Substitutions in a minibinder against a Caldanaerobius phosphoesterase

The target is a phosphoesterase from Caldanaerobius.

Target sequence: MRIGVISDTHRAIVLAQKAIEQMGPVDMVLHLGDNFTDAVKLAKIFPNIKFEYVMGNCDFGYGDASEKLLEICGRKVFMTHGHRYNVKIGYMELYERAKELGAEVALFGHTHCPMMERLGNVHIINPGSVSMPRCGVQRTCAIVFIDEKKIDYGMIVLEN

Starting binder sequence: MEEVVRKRLPKNFKFSDLKIEVEDGVLNVLGVRLPADEEYTIEIHKTSEGELYLEIFRRRRRR

The predicted pose of the binder on its target:
Amino acid sequence: MRIGVISDTHRAIVLAQKAIEQMGPVDMVLHLGDNFTDAVKLAKIFPNIKFEYVMGNCDFGYGDASEKLLEICGRKVFMTHGHRYNVKIGYMELYERAKELGAEVALFGHTHCPMMERLGNVHIINPGSVSMPRCGVQRTCAIVFIDEKKIDYGMIVLEN
Amino acid sequence: MEEVVRKRLPKNFKFSDLKIEVEDGVLNVLGVRLPADEEYTIEIHKTSEGELYLEIFRRRRRR
């Protein structure tokens, strides 16, 4: 499966829409928060794409999930915005939560900095921000490739 | 989309090293030169074995 991942859209719907278009065909899109309402709007723009989303630190409130555990091709994928796991300081808390859940993939945002790393048996991926990049990088989103045999990932560098 | 570039990157490559320049109708991505009048998806791909590649895909023209 080819899975689009976006985060930290911060109400920039046009930029987020362009990011999804630049991904090419995807089986689903995962939105990691800030703001989950952007994901709701994007799902209406792309009614034939399945969306999953979580609340970020700017979204926190009642009624929506702050994290999700998905199963894709028999593999567990953990979605979080990351703000609850101190991801601006390090990734050990995020890794420990992913390990507790049996996840092979941990997706997080919040830092606005793209990341593709592996700790133990967990792939740790941040798509960066489609609108507000940090760390001297360009606007980005991610693709995760999952099948029964492998997990690959790509970071798409977005153009205006 | 058609893949037009696949170039191996060092394992210590950082996203801040990614240089993308457009000048005089030429798109330059890490020394790879392409016509700037086309649309591209630029991807840093990481394999399950941890290898990094610059992959550039030409998108179908729209307008």
């Amino acid at each position: 499966m080819r899975i689009g991942v976006i985060s930290d859209t911060h109400r920039a719907i046009v930029l987020a829409q362009k990011a999804i278009e630049q991904m090419g065909p995807v089986d689903m899109v995962l939105h990691l928060g800030d703001n989950f309402t952007d994901a709701v709007k994007l799902a209406k723009i792309f009614p034939n794409i399945k969306f999953e989303y979580v609340m970020g630190n700017c979204d926190f409130g009642y009624g929506d999930a702050s994290e999700k555990l998905l199963e894709i091709c028999g593999r567990k994928v953990f979605m979080t915005h990351g703000h609850r796991y101190n991801v601006k300081i390090g990734y050990m808390e995020l890794y420990e939560r992913a390990k507790e859940l049996g996840a092979e993939v941990a997706l997080f945002g919040h830092t606005h900095c793209p990341m593709m790393e592996r700790l133990g048996n967990v792939h740790i991926i941040n798509p960066g921000s489609v609108s507000m990049p940090r760390c001297g990088v360009q606007r980005t989103c991610a693709i995760v490739f999952i099948d029964e045999k492998k997990i690959d990932y790509g970071m798409i560098v977005l153009e205006n | 989309m058609e893949e037009v570039v696949r170039k191996r990157l060092p394992k210590n490559f950082k996203f801040s090293d990614l240089k993308i320049e457009v000048e005089d109708g030429v798109l330059n991505v890490l020394g790879v030169r392409l016509p700037a009048d086309e649309e591209y998806t630029i991807e840093i791909h990481k394999t399950s074995e941890g290898e990094l590649y610059l992959e550039i895909f030409r998108r179908r023209r729209r307008r």

All structures and binding outcomes here are computed predictions, not measurements.

The starting binder is the parent until a mutant improves on it. Its His45 lies against the target's Phe145 and hydrogen-bonds to Asp152, which its Thr47 grazes. What happens with His45→Val and Thr47→Asn?

Result: Predicted affinity is much lower, and the mutant cannot be reliably placed on the target. Valine lacks histidine's ring and hydrogen-bonding groups, a plausible cost, though either substitution could contribute.

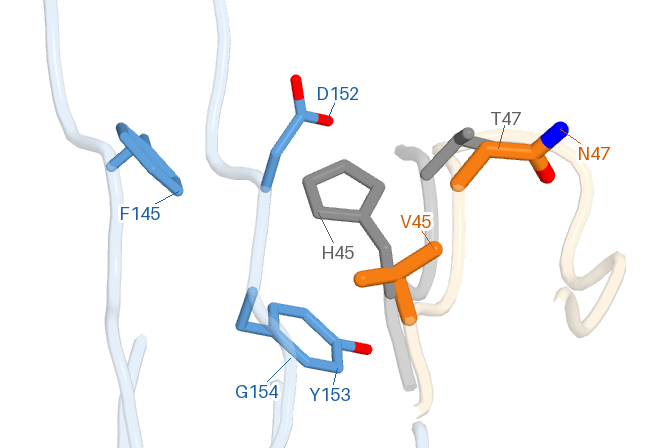
His45→Val and Thr47→Asn near target Phe145 and Asp152, with old side chains gray, new ones orange and target residues blue. Each close-up shows one of several predicted models, with close polar atoms joined by dashes; only those that persist from model to model count as bonds in the text.

The binder's Met1 brushes the target around Gly24, while Phe15 rests among the target's Pro114, Met116, Val137 and Met155. How do Met1→Trp and Phe15→Tyr fare?

Result: The pair is predicted to diminish binding sharply, and no dependable complex emerges. Tyrosine's hydroxyl may be unwelcome in that nonpolar patch, but the bulky tryptophan cannot be excluded.

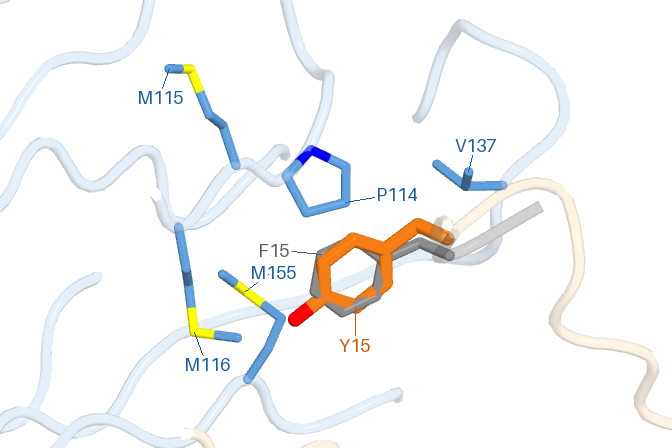
Phe15→Tyr beside target Pro114, Met116, Val137 and Met155.

What if Phe15→Thr, at the same patch, is paired with Glu23→Lys, at a binder position with no lasting target contact?

Result: This mutant is a far poorer predicted binder. Thr15 touches Pro114 and Met155 and hydrogen-bonds to the Pro114 backbone, but loses Met116 and Val137. A polar group may suit this patch badly, although the charge reversal at 23 could act indirectly.

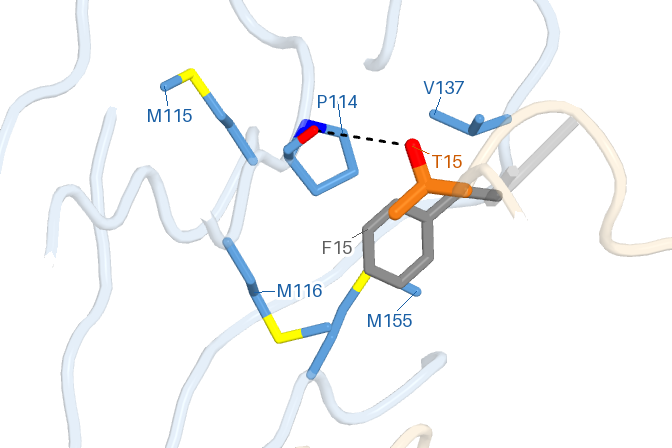
Phe15→Thr beside target Pro114, Met116 and Met155.

The binder's Arg59 leans on the target's Gln22 and forms a salt bridge with Glu159, while Thr47 skims Asp152. What follows from Thr47→Lys and Arg59→Phe?

Result: Predicted affinity is lower. Lys47 still only skims Asp152, and Phe59 makes no persistent contact. Losing the salt bridge is a likely cost, as is losing the hydrogen bond from binder Thr41 to the target's Gln22 backbone.

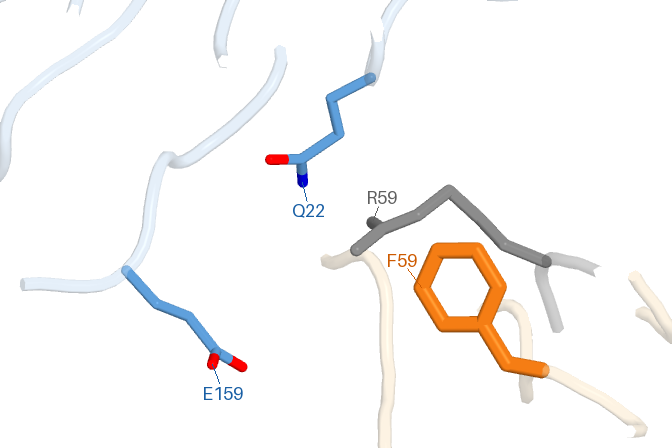
Arg59→Phe with target Gln22 and Glu159.

The binder's Phe15 covers the patch around target Pro114, and Asp17 has no stable contact. What do Phe15→Met and Asp17→Glu do?

Result: Predicted affinity is essentially unchanged, so the parent stays. Met15 keeps Pro114 and Met155 but gives up Met116 and Val137, suggesting that a nonpolar side chain can serve here without a ring.

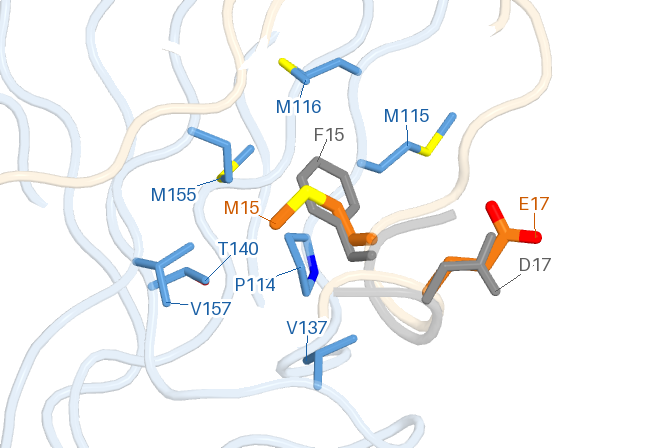
Phe15→Met and Asp17→Glu near target Pro114, Met155 and Val157.

The binder's Leu18 touches target Val157, and Ile44, in a strand, pairs its backbone with target Met155. What is expected of Leu18→Val and Ile44→Gly?

Result: They are predicted to destabilize the complex severely, leaving its arrangement uncertain. Glycine's flexibility could loosen the pairing strand, though the two substitutions are not separated here.

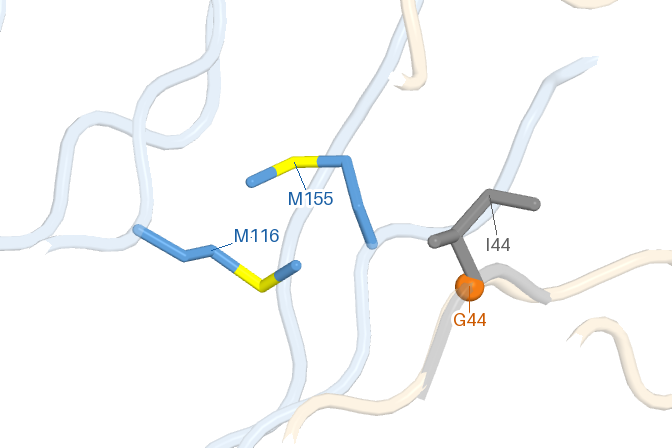
Ile44→Gly near target Met116 and Met155, with the mutant overlaid on the parent's pose.

The binder's Ser16 lightly meets the target's Cys135 to Val137 loop, and His45 hydrogen-bonds to Asp152 beside Phe145. How do Ser16→Arg and His45→Phe compare with the parent?

Result: They are expected to reduce affinity. Arg16 remains peripheral. Phe45 still touches both target residues but cannot form the hydrogen bond, which hints that a ring alone is insufficient.

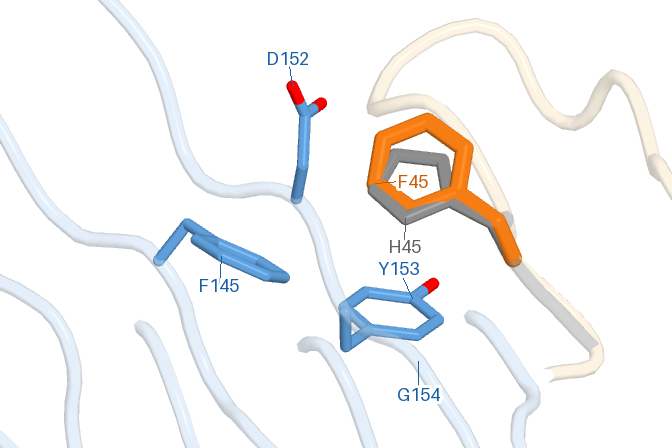
His45→Phe beside target Phe145 and Asp152.

The binder's Lys46 lies along target Met116 and Tyr153, hydrogen-bonding to both backbones, while Arg59 pairs with Glu159. What about Lys46→Gln and Arg59→Tyr?

Result: Predicted affinity is far lower. Gln46 keeps the packing and the backbone pairing with Tyr153 but loses the bond to Met116, and Tyr59 merely grazes target Glu21. Removing both positively charged groups, each with a polar partner, probably explains the drop.

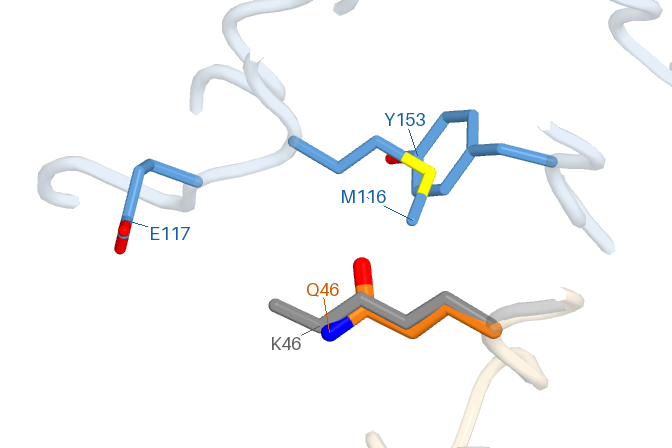
Lys46→Gln beside target Met116, Glu117 and Tyr153.

The binder's Thr41 hydrogen-bonds to the target's Gln22 backbone and touches Ile156, while Ile42 pairs with and rests against Val157. How do Thr41→Phe and Ile42→Met fare?

Result: The mutant is a poorer predicted binder. Met42 preserves its contacts and Phe41 still meets Ile156, but the Gln22 bond disappears. That loss, with thinner packing elsewhere, may be responsible.

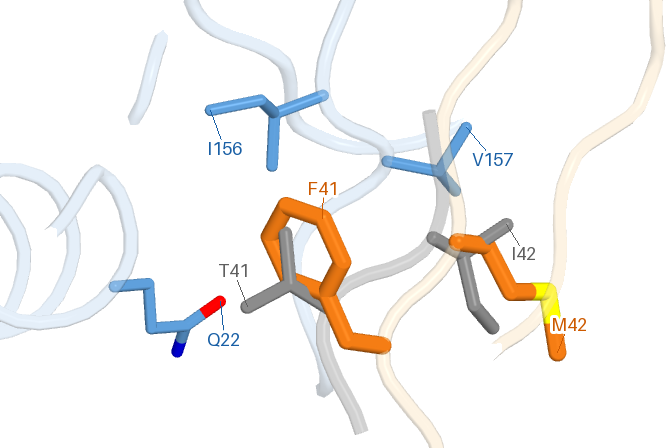
Thr41→Phe and Ile42→Met near target Gln22, Ile156 and Val157.

The binder's Thr47 grazes target Asp152, and Ser48, in the following loop, makes a backbone hydrogen bond to it. What do Thr47→Gln and Ser48→Leu bring?

Result: They are predicted to diminish binding. Both positions lose Asp152, Leu48 only brushes target Arg118, and binder Thr41 loses its contacts. A bulky residue may keep this loop from settling against the target.

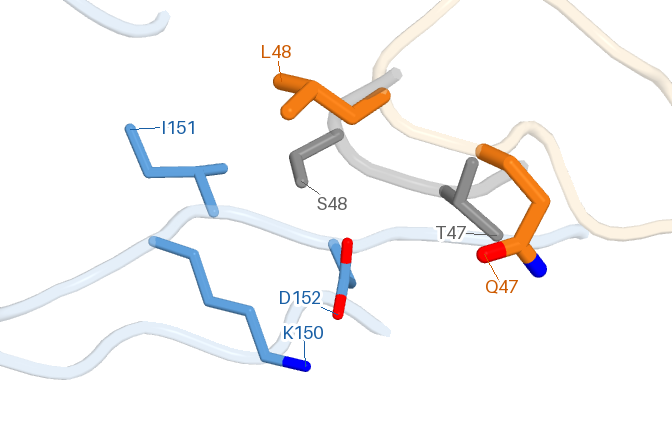
Thr47→Gln and Ser48→Leu near target Ile151 and Asp152.

The binder's Phe15 occupies the target's Pro114 patch, and His45 bonds to Asp152. What if Phe15→Tyr accompanies His45→Met?

Result: Predicted affinity is much lower, with no trustworthy placement. Both Tyr15 mutants behave this way, consistent with a poorly tolerated hydroxyl, but methionine also removes histidine's hydrogen-bonding groups.

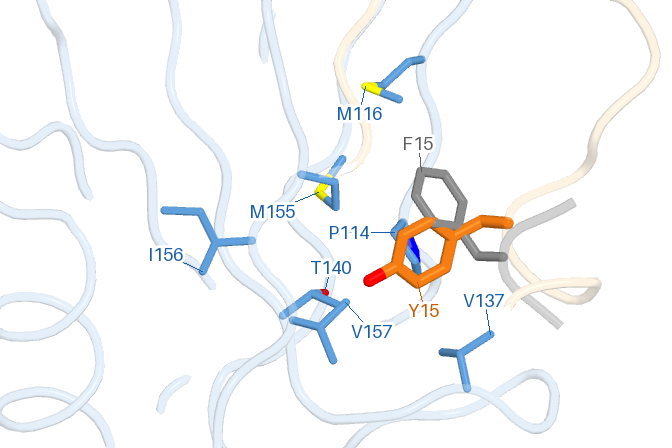
Phe15→Tyr beside target Pro114, Met116, Val137 and Met155.

The binder's His45 meets target Phe145 and Asp152, and Leu52 just reaches Met116. What happens with His45→Val and Leu52→Met?

Result: The pair is expected to reduce affinity. Met52 stays marginal, while Val45 loses both partners and only skims target Tyr153 and Gly154, probably being too short. The milder decline than in the earlier Val45 mutant suggests that the accompanying substitution matters too.

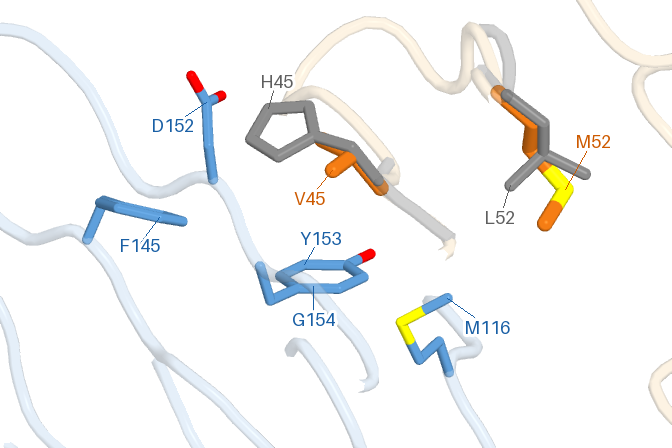
His45→Val and Leu52→Met near target Met116, Phe145 and Asp152.

The binder's Phe15 spans target Pro114, Met116, Val137 and Met155, and Leu18 touches Val157. What is the effect of Phe15→Val and Leu18→Val?

Result: Predicted affinity is higher, and this mutant becomes the parent. Val15 keeps Pro114 and Met155, and Val18 keeps Val157. Binder Ile20 gains contacts with target Gln138 and Glu159, including a backbone hydrogen bond to Gln138, although Ile42 loses its packing against Val157. Smaller nonpolar side chains may let the loop settle closer, but neither can be credited alone. Valine resembles threonine in shape, so the contrast with Thr15 fits a preference for nonpolar groups.

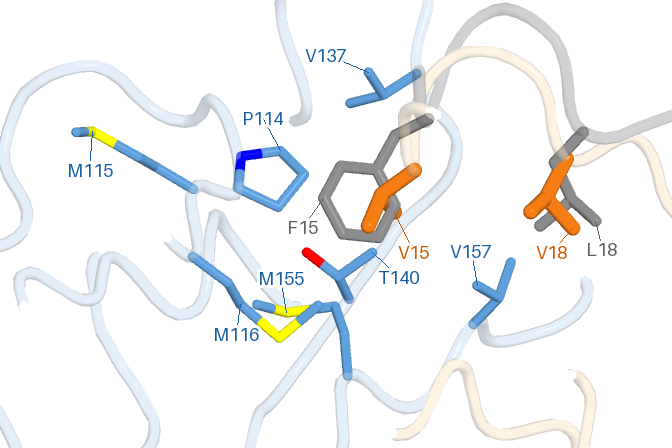
Phe15→Val and Leu18→Val near target Pro114, Met155 and Val157.

In this parent, Ile44 pairs with the target's Met155 backbone and Leu52 brushes Met116. How do Ile44→His and Leu52→Ile fare?

Result: They are predicted to destabilize the complex greatly, and the binder's position is unresolved. Histidine is more polar and less strand-favoring than isoleucine, which could disturb the pairing, though Ile52 may contribute.

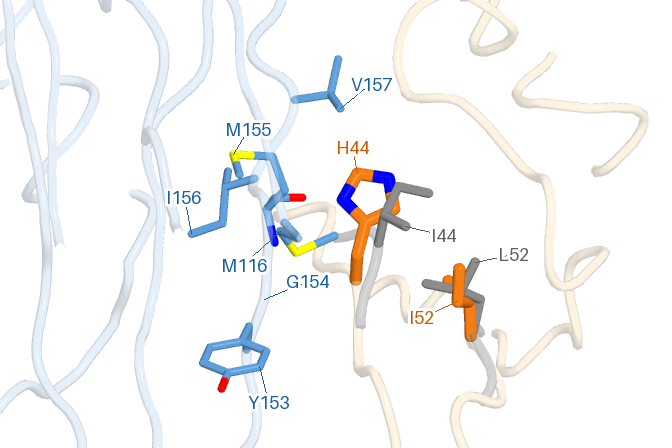
Ile44→His and Leu52→Ile near target Met116 and Met155, with the mutant overlaid on the parent's pose.

The binder's Ile20 contacts target Gln138, Val157 and Glu159, while Ile44 pairs with Met155. What about Ile20→Val and Ile44→Asn?

Result: This is a much poorer predicted binder, without a credible docking arrangement. Asparagine, like glycine and histidine, may support the strand poorly, and shortening residue 20 could also cost packing.

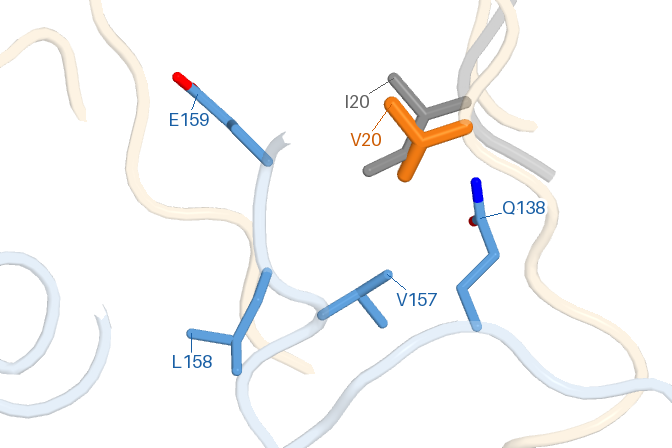
Ile20→Val beside target Gln138, Val157 and Glu159.

The binder's Val18 touches target Val157, and Lys46 engages Met116 and Tyr153. What do Val18→Ser and Lys46→Ile do?

Result: Predicted affinity is far lower, and the complex cannot be modelled with confidence. Serine offers little nonpolar surface and isoleucine has no side-chain hydrogen-bond donor, so either could be costly.

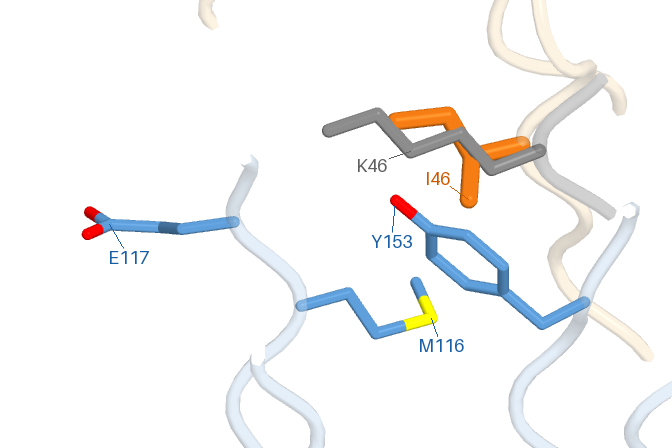
Lys46→Ile beside target Met116, Glu117 and Tyr153.

The binder's Ile44 and Ser48 make backbone hydrogen bonds to target Met155 and Asp152, respectively. What follows from Ile44→Val and Ser48→Gly?

Result: The pair is predicted to boost binding and is carried forward as the parent. Both bonds survive, and Gly48 adds backbone pairing with target Ile151. Binder Tyr40 gains a backbone hydrogen bond to target Glu159, and Arg59 regains its salt bridge there, although binder Glu49 approaches the like-charged Asp152. Valine probably preserves the strand while glycine lets the loop extend the pairing, but their effects are not isolated.

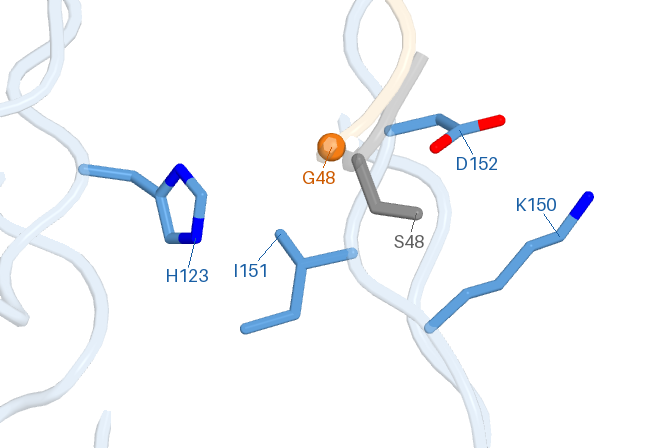
Ser48→Gly beside target Ile151 and Asp152.

The binder's Ser16 grazes the target loop around Gly136, and His45 touches Phe145 while hydrogen-bonding to Asp152 and the Tyr153 backbone. How do Ser16→Lys and His45→Arg fare?

Result: They are expected to reduce affinity. Lys16 reaches target Val137, but binder Lys19 and Ile20 lose hydrogen bonds to target Gly136 and Gln138. Arg45 keeps only Phe145, suggesting that positive charge cannot replace histidine's geometry.

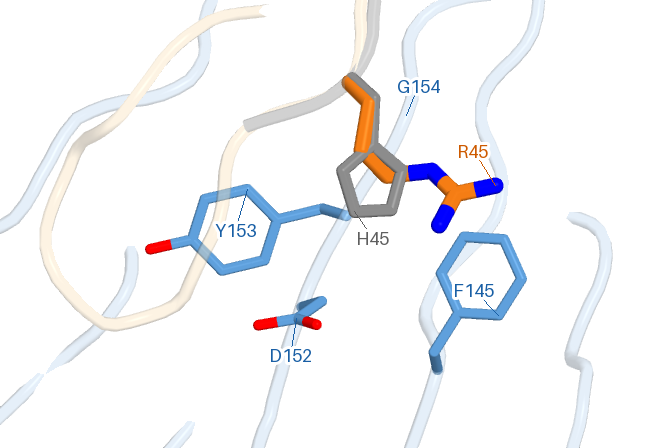
His45→Arg beside target Phe145, Asp152 and Tyr153.

The best design carries Phe15→Val, Leu18→Val, Ile44→Val and Ser48→Gly. Its predicted affinity is much higher than the starting binder's, and its interface is confidently modelled.

Final binder sequence: MEEVVRKRLPKNFKVSDVKIEVEDGVLNVLGVRLPADEEYTIEVHKTGEGELYLEIFRRRRRR

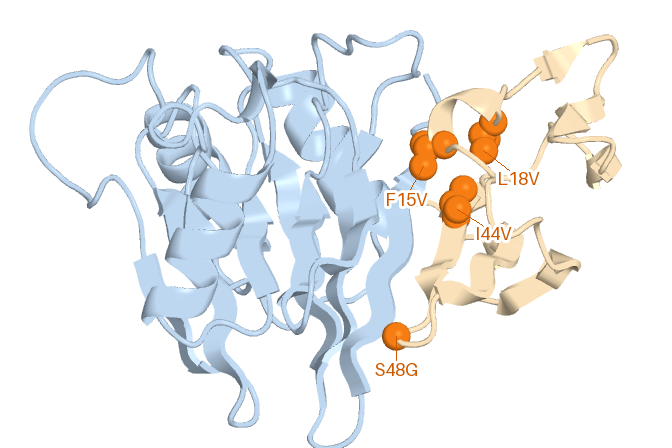
The final complex, with the target pale blue, the binder pale orange and side chains that differ from the start as orange spheres.

The predictions favor a binder strand paired with the target's Ile151 to Val157 stretch, with each preference inferred from paired substitutions. Binder position 44 suits valine or isoleucine, and glycine suits the loop at 48. Hydrogen bonds come from Thr41 to target Gln22, His45 to Asp152 and Tyr153, and Lys46 to Met116, while Arg59 balances target Glu159. Compact nonpolar side chains at 15 and 18 cover target Pro114, Met155 and Val157, with binder Ile20 alongside. The predictions argue against hydroxyl groups at 15 or 18, glycine or polar residues at 44, bulk at 48, and replacing Thr41, His45, Lys46 or Arg59 with side chains that lose their polar contacts.